# Substitutions in a minibinder against a Wolbachia adenylate kinase family protein

The target was an adenylate kinase family protein from an unclassified Wolbachia.

Target sequence: MLGSQSINNYILIGCPGSGKGTLADEMSKYGYLKINTGDCLRSEVNNNTSLGIKIQKDLNEGIFISDQDVWESILPSLNNAIKSKQKFTLDAFPQNLGKLELLKTFLKDNKLVNTVQFFIFRVDKSLALQRIQGRLTCQNCTKVYNEISKKPKKALKCDHCCGTLIKRPEDNLNKSTERIENFYNITAPIVGVIKRQFASIDINSNINENAIEKLSSNESICQIK

Starting binder sequence: SMLAFFKREARREILRQIKAGEHTDKTFFVPIKIRYEGLTYYFLVPYDQKTGKMKFYFLNIER

Folding the sequences together gives this model.
Amino acid sequence: MLGSQSINNYILIGCPGSGKGTLADEMSKYGYLKINTGDCLRSEVNNNTSLGIKIQKDLNEGIFISDQDVWESILPSLNNAIKSKQKFTLDAFPQNLGKLELLKTFLKDNKLVNTVQFFIFRVDKSLALQRIQGRLTCQNCTKVYNEISKKPKKALKCDHCCGTLIKRPEDNLNKSTERIENFYNITAPIVGVIKRQFASIDINSNINENAIEKLSSNESICQIK
Amino acid sequence: SMLAFFKREARREILRQIKAGEHTDKTFFVPIKIRYEGLTYYFLVPYDQKTGKMKFYFLNIER
């Protein structure tokens, strides 16, 4: 009858600077619901929900946000995707085994396990750091550029909406290094568990662009950067 | 050519999925795995049902 086992939904695992945000943005242009954990947490706080108030209080007291609270922040978006029959990308979740189990239970309960593809972004730490240091983001539409690898047509101007391109406050060297190290210390160790339980593909973000261009005479083959 | 081969293999699989009723959207992404000359190529391919246009995002290559 229906071949409902095709891949429809993507979960992106990678350190900052690995290209996962770029892929999520690209897929959103094609109607995929972009679910990003940071955005969800920020929305709860900004909307003064009971969860957002608790999260803000915990952050003010130096308390880490619990796995369950992070899960509760993304769950409405996941439920909306199911209700709307909309394909989605999930970024920055799960970051640990506890969160992975919450996600696994949800997918199983909704018969979505076989529709999910994990993308595991592999990138050298030095290259990831370099990409973050060169990153420019449009203030208006949030499109991402890079001073070296994806320059805007006009300096500090977005090609899409002409908004001003800025450096994100969190992209300083110390913060970027810390975020990359946290990924490798906390999130990377769960990849083996993911690969045993879900469809997964490693994305090699280190591959030289010139080698890719030799495969495509008409720019039909692209690298995610 | 290599690219021509990749396009034929990707289109075959994508059209199989469409015929099987796996996609209802005008455009969608498909993970594509292609064996060619002893190597396995992984792509993510947005496909436009109206134009048949494909774009290949390179993901990985393995033996």
């Amino acid at each position: 009858m229906l071949g409902s086992q095709s891949i429809n939904n993507y979960i992106l695992i990678g350190c900052p600077g690995s290209g996962k945000g770029t892929l999520a943005d690209e897929m959103s242009k094609y109607g995929y619901l972009k679910i990003n954990t940071g955005d969800c947490l920020r929305s709860e706080v900004n909307n003064n929900t009971s969860l957002g108030i608790k999260i803000q209080k915990d952050l003010n007291e130096g308390i880490f946000i619990s796995d369950q609270d992070v899960w509760e922040s993304i769950l409405p978006s996941l439920n909306n995707a199911i209700k709307s029959k909309q394909k989605f990308t999930l970024d920055a979740f799960p970051q640990n085994l506890g969160k992975l189990e919450l996600l696994k239970t949800f997918l199983k309960d909704n018969k979505l396990v076989n529709t999910v593809q994990f993308f595991i972004f592999r990138v050298d730490k030095s290259l990831a750091l370099q990409r973050i240091q060169g990153r420019l983001t449009c203030q208006n539409c949030t499109k991402v550029y890079n001073e070296i690898s994806k320059k805007p047509k006009k300096a500090l101007k977005c090609d899409h909406c002409c908004g001003t391109l800025i450096k994100r406050p969190e992209d300083n060297l110390n913060k970027s290094t810390e975020r990359i190290e946290n990924f490798y210390n906390i999130t990377a160790p769960i990849v083996g568990v993911i690969k045993r339980q879900f469809a997964s593909i490693d994305i090699n973000s280190n591959i030289n662009e010139n080698a890719i261009e030799k495969l495509s005479s008409n720019e039909s083959i692209c690298q995610i950067k | 050519s290599m690219l021509a081969f990749f396009k034929r293999e990707a289109r075959r699989e994508i059209l199989r999925q469409i015929k099987a009723g796996e996609h209802t959207d005008k455009t969608f992404f498909v993970p594509i795995k292609i064996r060619y000359e002893g190597l396995t190529y992984y792509f993510l391919v947005p496909y436009d049902q109206k134009t048949g246009k494909m774009k290949f995002y390179f993901l990985n290559i393995e033996r």

All structures and binding outcomes were computational predictions and were not measured experimentally.

## V30T

V30T, in the binder's first strand, ranked about level with the starting design, which remained the running best. Valine had only grazed target Y10, and threonine did the same, while the neighboring binder P31 picked up a contact with target I201. Threonine resembles valine in shape, and exchanging a methyl for a hydroxyl probably mattered little at so marginal a contact.

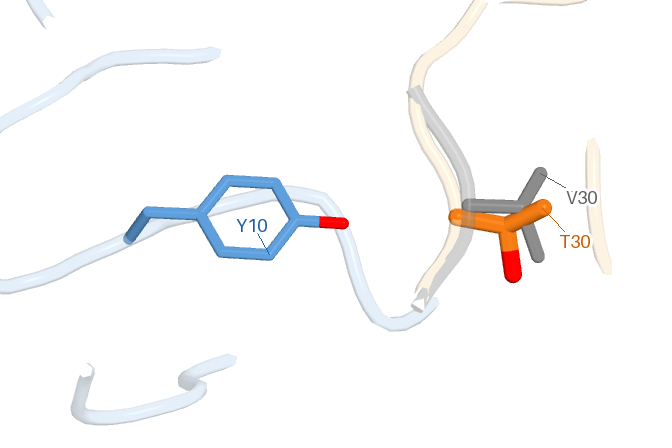
V30T beside target Y10, with the old side chain in gray, the new one in orange and the target in blue. The close-ups each come from a single predicted structure, whose polar contacts are dashed; the discussion ignores those that don't recur across predictions.

## F29Y

Predicted binding was far weaker with F29Y, also in the first strand, and the candidate was dropped. Phenylalanine had nestled among target Y10, M27, Y30 and Y32, with backbone hydrogen bonds to Y10 and Y32. Tyrosine kept those bonds and added one to the backbone of target E26, but lost the packing against Y10.

In the binder's third strand, F56 lost its contact with target I221 and its backbone bond to C222, and binder Y57 lost its hydrogen bond to target E26. Accommodating the extra hydroxyl in a snug site may have strained the adjoining interface.

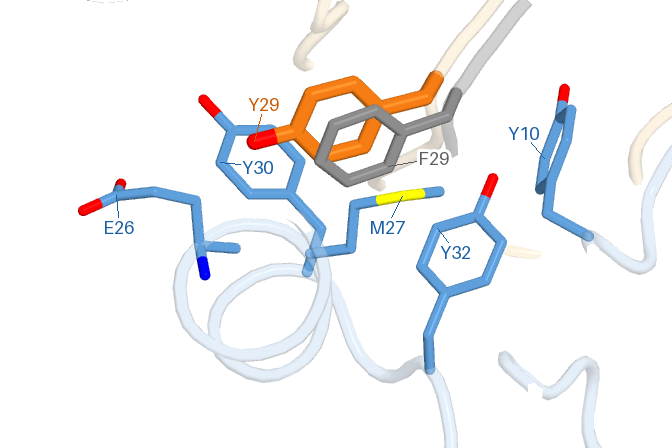
F29Y among target Y10, E26, M27, Y30 and Y32.

## T27Y

The first-strand substitution T27Y made no appreciable difference to the ranking and was not kept. Both threonine and tyrosine rested against target Y30. An aromatic ring offers much more surface than threonine, but here it found no additional partner.

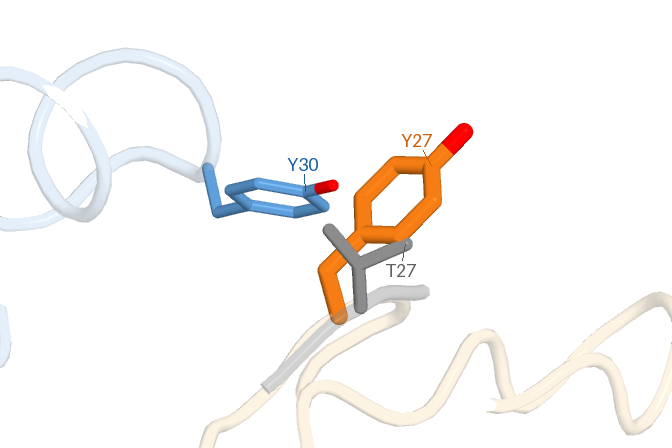
T27Y next to target Y30.

## A20I

With A20I in the binder's helix, the candidate was predicted to bind about as tightly as the running best, which stayed in place. Alanine had brushed target G3, whereas isoleucine brushed S4, and binder P46 lost its contact with target Y30. These small residues near the target's N-terminus apparently gave a larger hydrophobic side chain little to bury itself against.

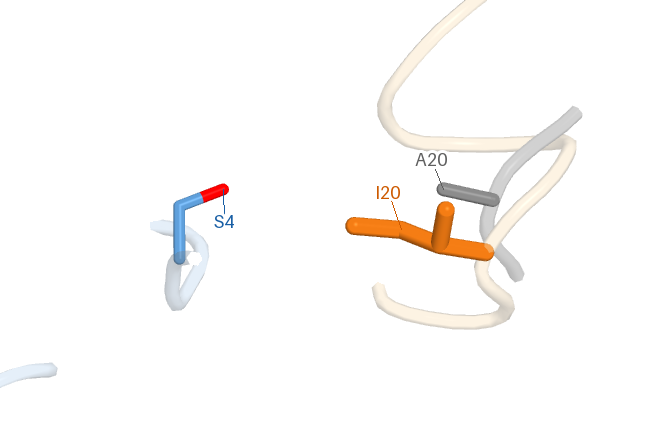
A20I near target S4.

## L59M

L59M, in the third strand, ranked lower than the running best and was set aside. Like leucine, methionine lay against target F119, I201 and I203 and shared a backbone hydrogen bond with N204. The differences were nearby: binder P31 gained contact with target I201, but binder Y42 lost it, and binder N60 no longer bonded to the backbone of target D202. The longer, more flexible methionine may have fitted this hydrophobic patch less neatly than branched leucine, unsettling its neighbors.

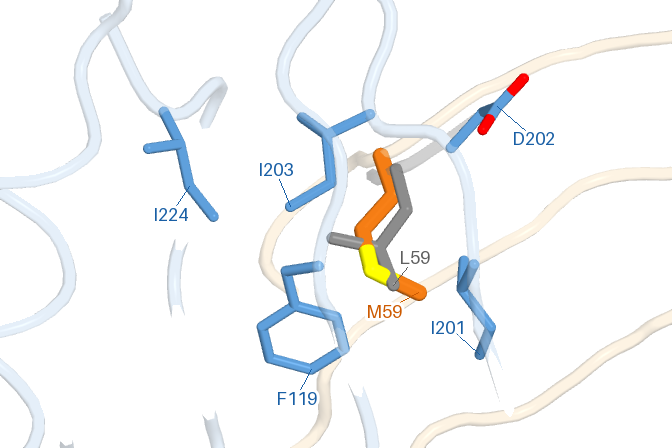
L59M with target F119, I201, D202, I203 and I224.

## F56G

The candidate carrying F56G, in the third strand, was predicted to bind far more weakly and was discarded. Phenylalanine had leaned on target I221 while its backbone paired with those of S220 and C222. With glycine, the binder shifted on the target, and this position bonded to the backbone of target L215 instead.

Binder Y57 moved from target C222 and I224 to I212, which binder F58 no longer reached. Glycine removes a hydrophobic anchor and makes a strand more flexible, and either effect could have undone the pairing.

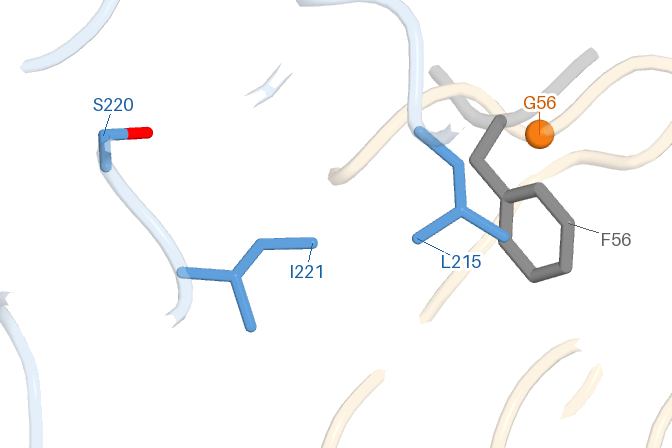
F56G with target L215, S220 and I221.

## E22I

E22I, in the loop after the binder's helix, weakened predicted binding, so the starting design remained the running best. Glutamate had lain against target G3 and S6, while isoleucine made only glancing contact with S4, Q5 and S6. A branched hydrocarbon with no side-chain hydrogen bonding was probably a poor match for this polar stretch.

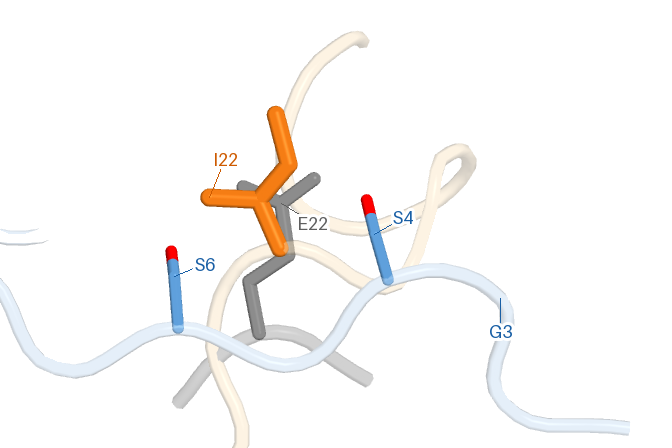
E22I near target G3, S4 and S6.

## E22D

E22D, at the same loop position, ranked higher and became the running best. Aspartate gave up the contact with target G3 but stayed against S6 and formed a hydrogen bond to it. Binder Q17 also came to touch and hydrogen-bond with that serine, while binder P46 lost contact with target Y30. Aspartate carries the same charge as glutamate on a shorter side chain, which plausibly placed the carboxylate at a better distance from the serine.

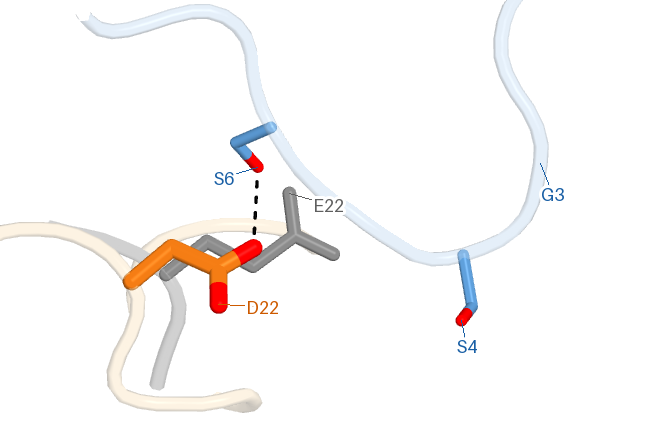
E22D near target G3, S4 and S6.

## P46R

Adding P46R in the second strand made predicted binding stronger, and E22D/P46R was carried forward as the running best. In the E22D design, proline had no stable contact with the target. Arginine formed a salt bridge with target E26, and both lay against and hydrogen-bonded to target Y30.

A long, positively charged side chain suits a site where an acid sits beside an aromatic ring. Removing proline may also have eased the strand's geometry, although this candidate could not separate that effect from the new contacts.

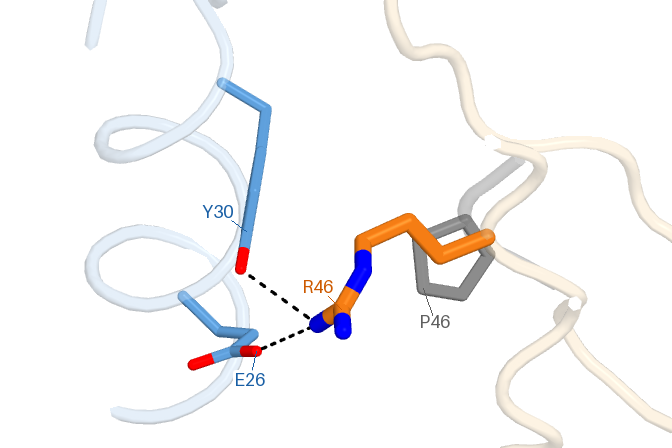
P46R with target E26 and Y30.

## A20G

The helix substitution A20G ranked below the running best and was not adopted. Neither alanine nor glycine consistently touched the target. In the adjoining loop, however, binder D22 lost its hydrogen bond and packing with target S6, and binder H23 lost a hydrogen bond to target K87. Glycine tends to destabilize helices, so the cost may have come indirectly, from a looser helix end and loop.

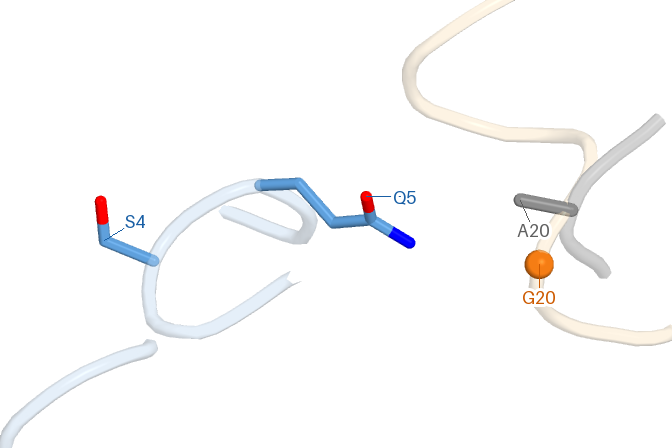
A20G near target S4 and Q5.

## Y57E

Predicted binding weakened with Y57E in the third strand, leaving the running best unchanged. Tyrosine had hydrogen-bonded to target E26 and sat against E26, C222 and I224. Glutamate instead contacted target A211 and L215.

Binder K55 moved from target C222 to N218, binder L3 lost N218, and binder F56 lost its backbone bond to target S220. A new contact between binder F43 and target I224 did not compensate. Loss of the ring and repulsion from target E26 were both plausible causes.

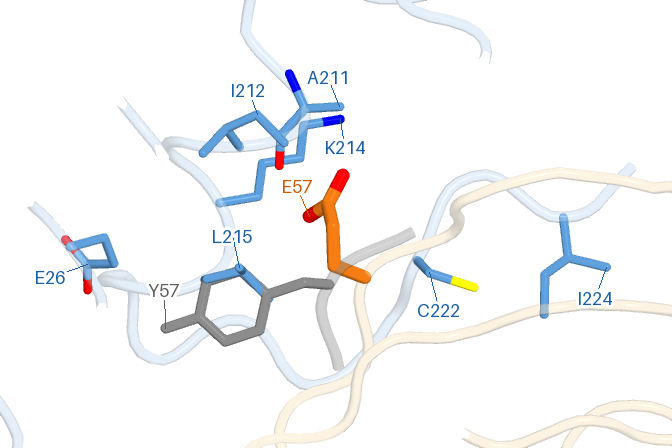
Y57E with target E26, A211, L215, C222, I224 and their neighbors.

## A20V

A20V, back in the helix, ranked on a par with the running best and did not replace it. Valine reached target Q5, where alanine had no lasting partner, and binder Q17 gained a hydrogen bond to the backbone of target I7. Binder D22 lost its hold on target S6, so gains and losses may have canceled. A20G had lost that hold too and fared differently, so this loss alone was not enough to predict a lower rank.

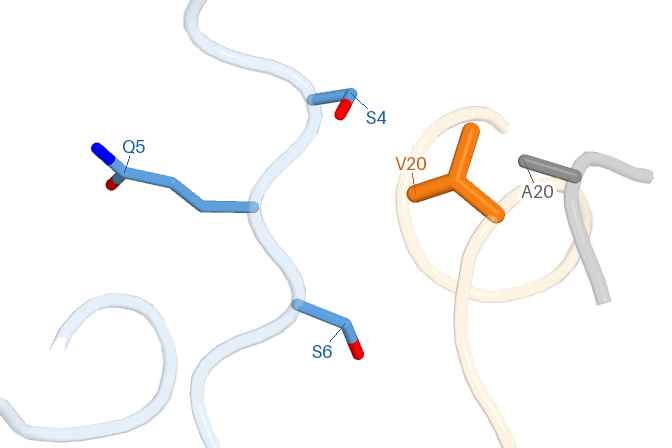
A20V near target S4, Q5 and S6.

## V30F

Predicted binding was essentially unchanged by V30F in the first strand, and the substitution was left out. Despite its size, phenylalanine only skimmed target Y10, as valine had. Binder D22 gained a hydrogen bond to the backbone of target S6, and binder Y41 met target L215, with no evident benefit. Together with V30T, this suggested that the side chain at binder position 30 contributed little to the interface.

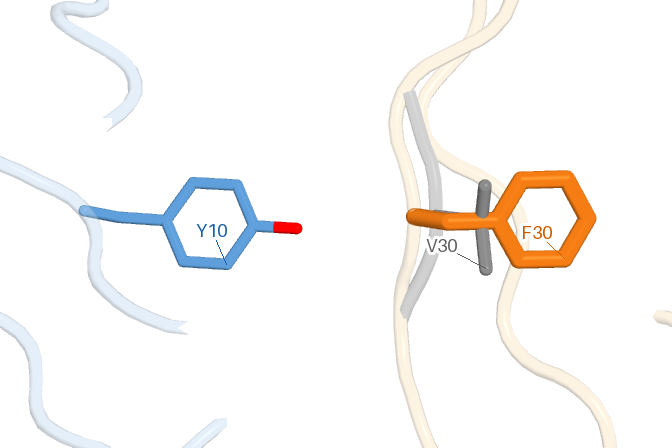
V30F beside target Y10.

## L59T

The third-strand candidate L59T ranked far lower than the running best and was rejected. Threonine preserved the backbone hydrogen bond with target N204 and the contact with I203, but no longer reached F119 or I201. Binder L3 also lost contact with target N218. The small polar side chain probably left the hydrophobic patch poorly covered, consistent with the milder penalty for methionine, which had still spanned it.

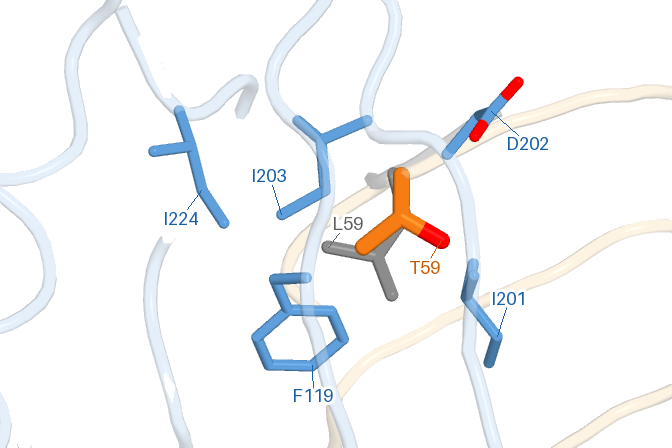
L59T with target F119, I201, D202, I203 and I224.

## M2Y

M2Y, near the start of the helix, was predicted to bind about as tightly as the running best and was not retained. Methionine had lightly touched target L215, while tyrosine had no persistent contact. Binder K7 gained packing and a salt bridge with target E219, but binder L3 lost target N218 and I221, and binder Y57 lost target I224. These changes may have roughly offset one another.

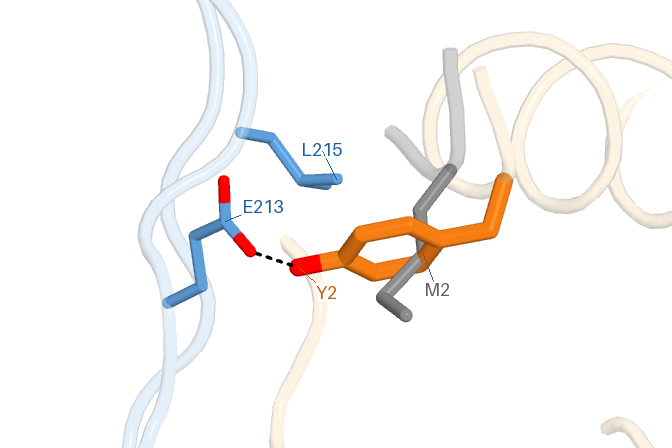
M2Y near target E213 and L215.

## E22D/P46R and what the target wanted

The overall best design was E22D/P46R, which ranked far higher than the starting design and had a confidently predicted interface.

Final binder sequence: SMLAFFKREARREILRQIKAGDHTDKTFFVPIKIRYEGLTYYFLVRYDQKTGKMKFYFLNIER

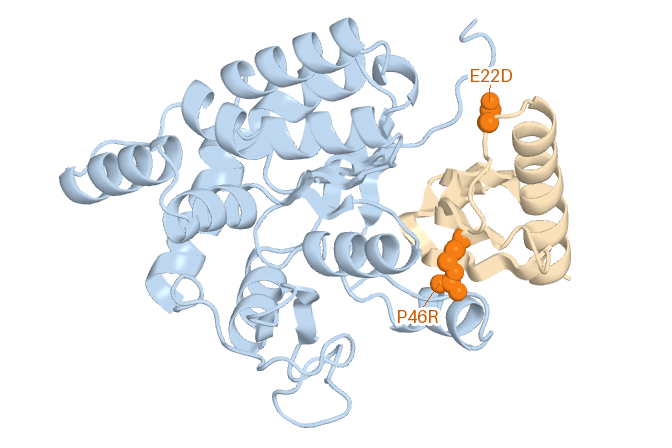
The final complex, with the target in pale blue, the binder in pale orange and the E22D/P46R side chains as orange spheres.

The predictions favored keeping the binder's third strand paired with the target backbone at S220, C222 and N204, supported by large hydrophobic side chains. That meant binder F56 against target I221, binder Y57 against target E26, C222 and I224, and binder L59 across target F119, I201 and I203. In the first strand, they favored phenylalanine at binder position 29, beside target M27, Y30 and Y32.

The predicted gains came from polar partners around this core: a short acidic side chain at binder position 22 for target S6, and arginine at binder position 46 for target E26 and Y30. Other contacts, such as the salt bridge from binder D25 to target K87, were present in the starting and final models but were never probed by substitution.

The predictions disfavored an added hydroxyl at binder position 29, glycine at 20 or 56, isoleucine at 22, glutamate at 57, and methionine or threonine at 59. Larger side chains at binder positions 2, 20, 27 and 30 were tolerated but brought no predicted gain.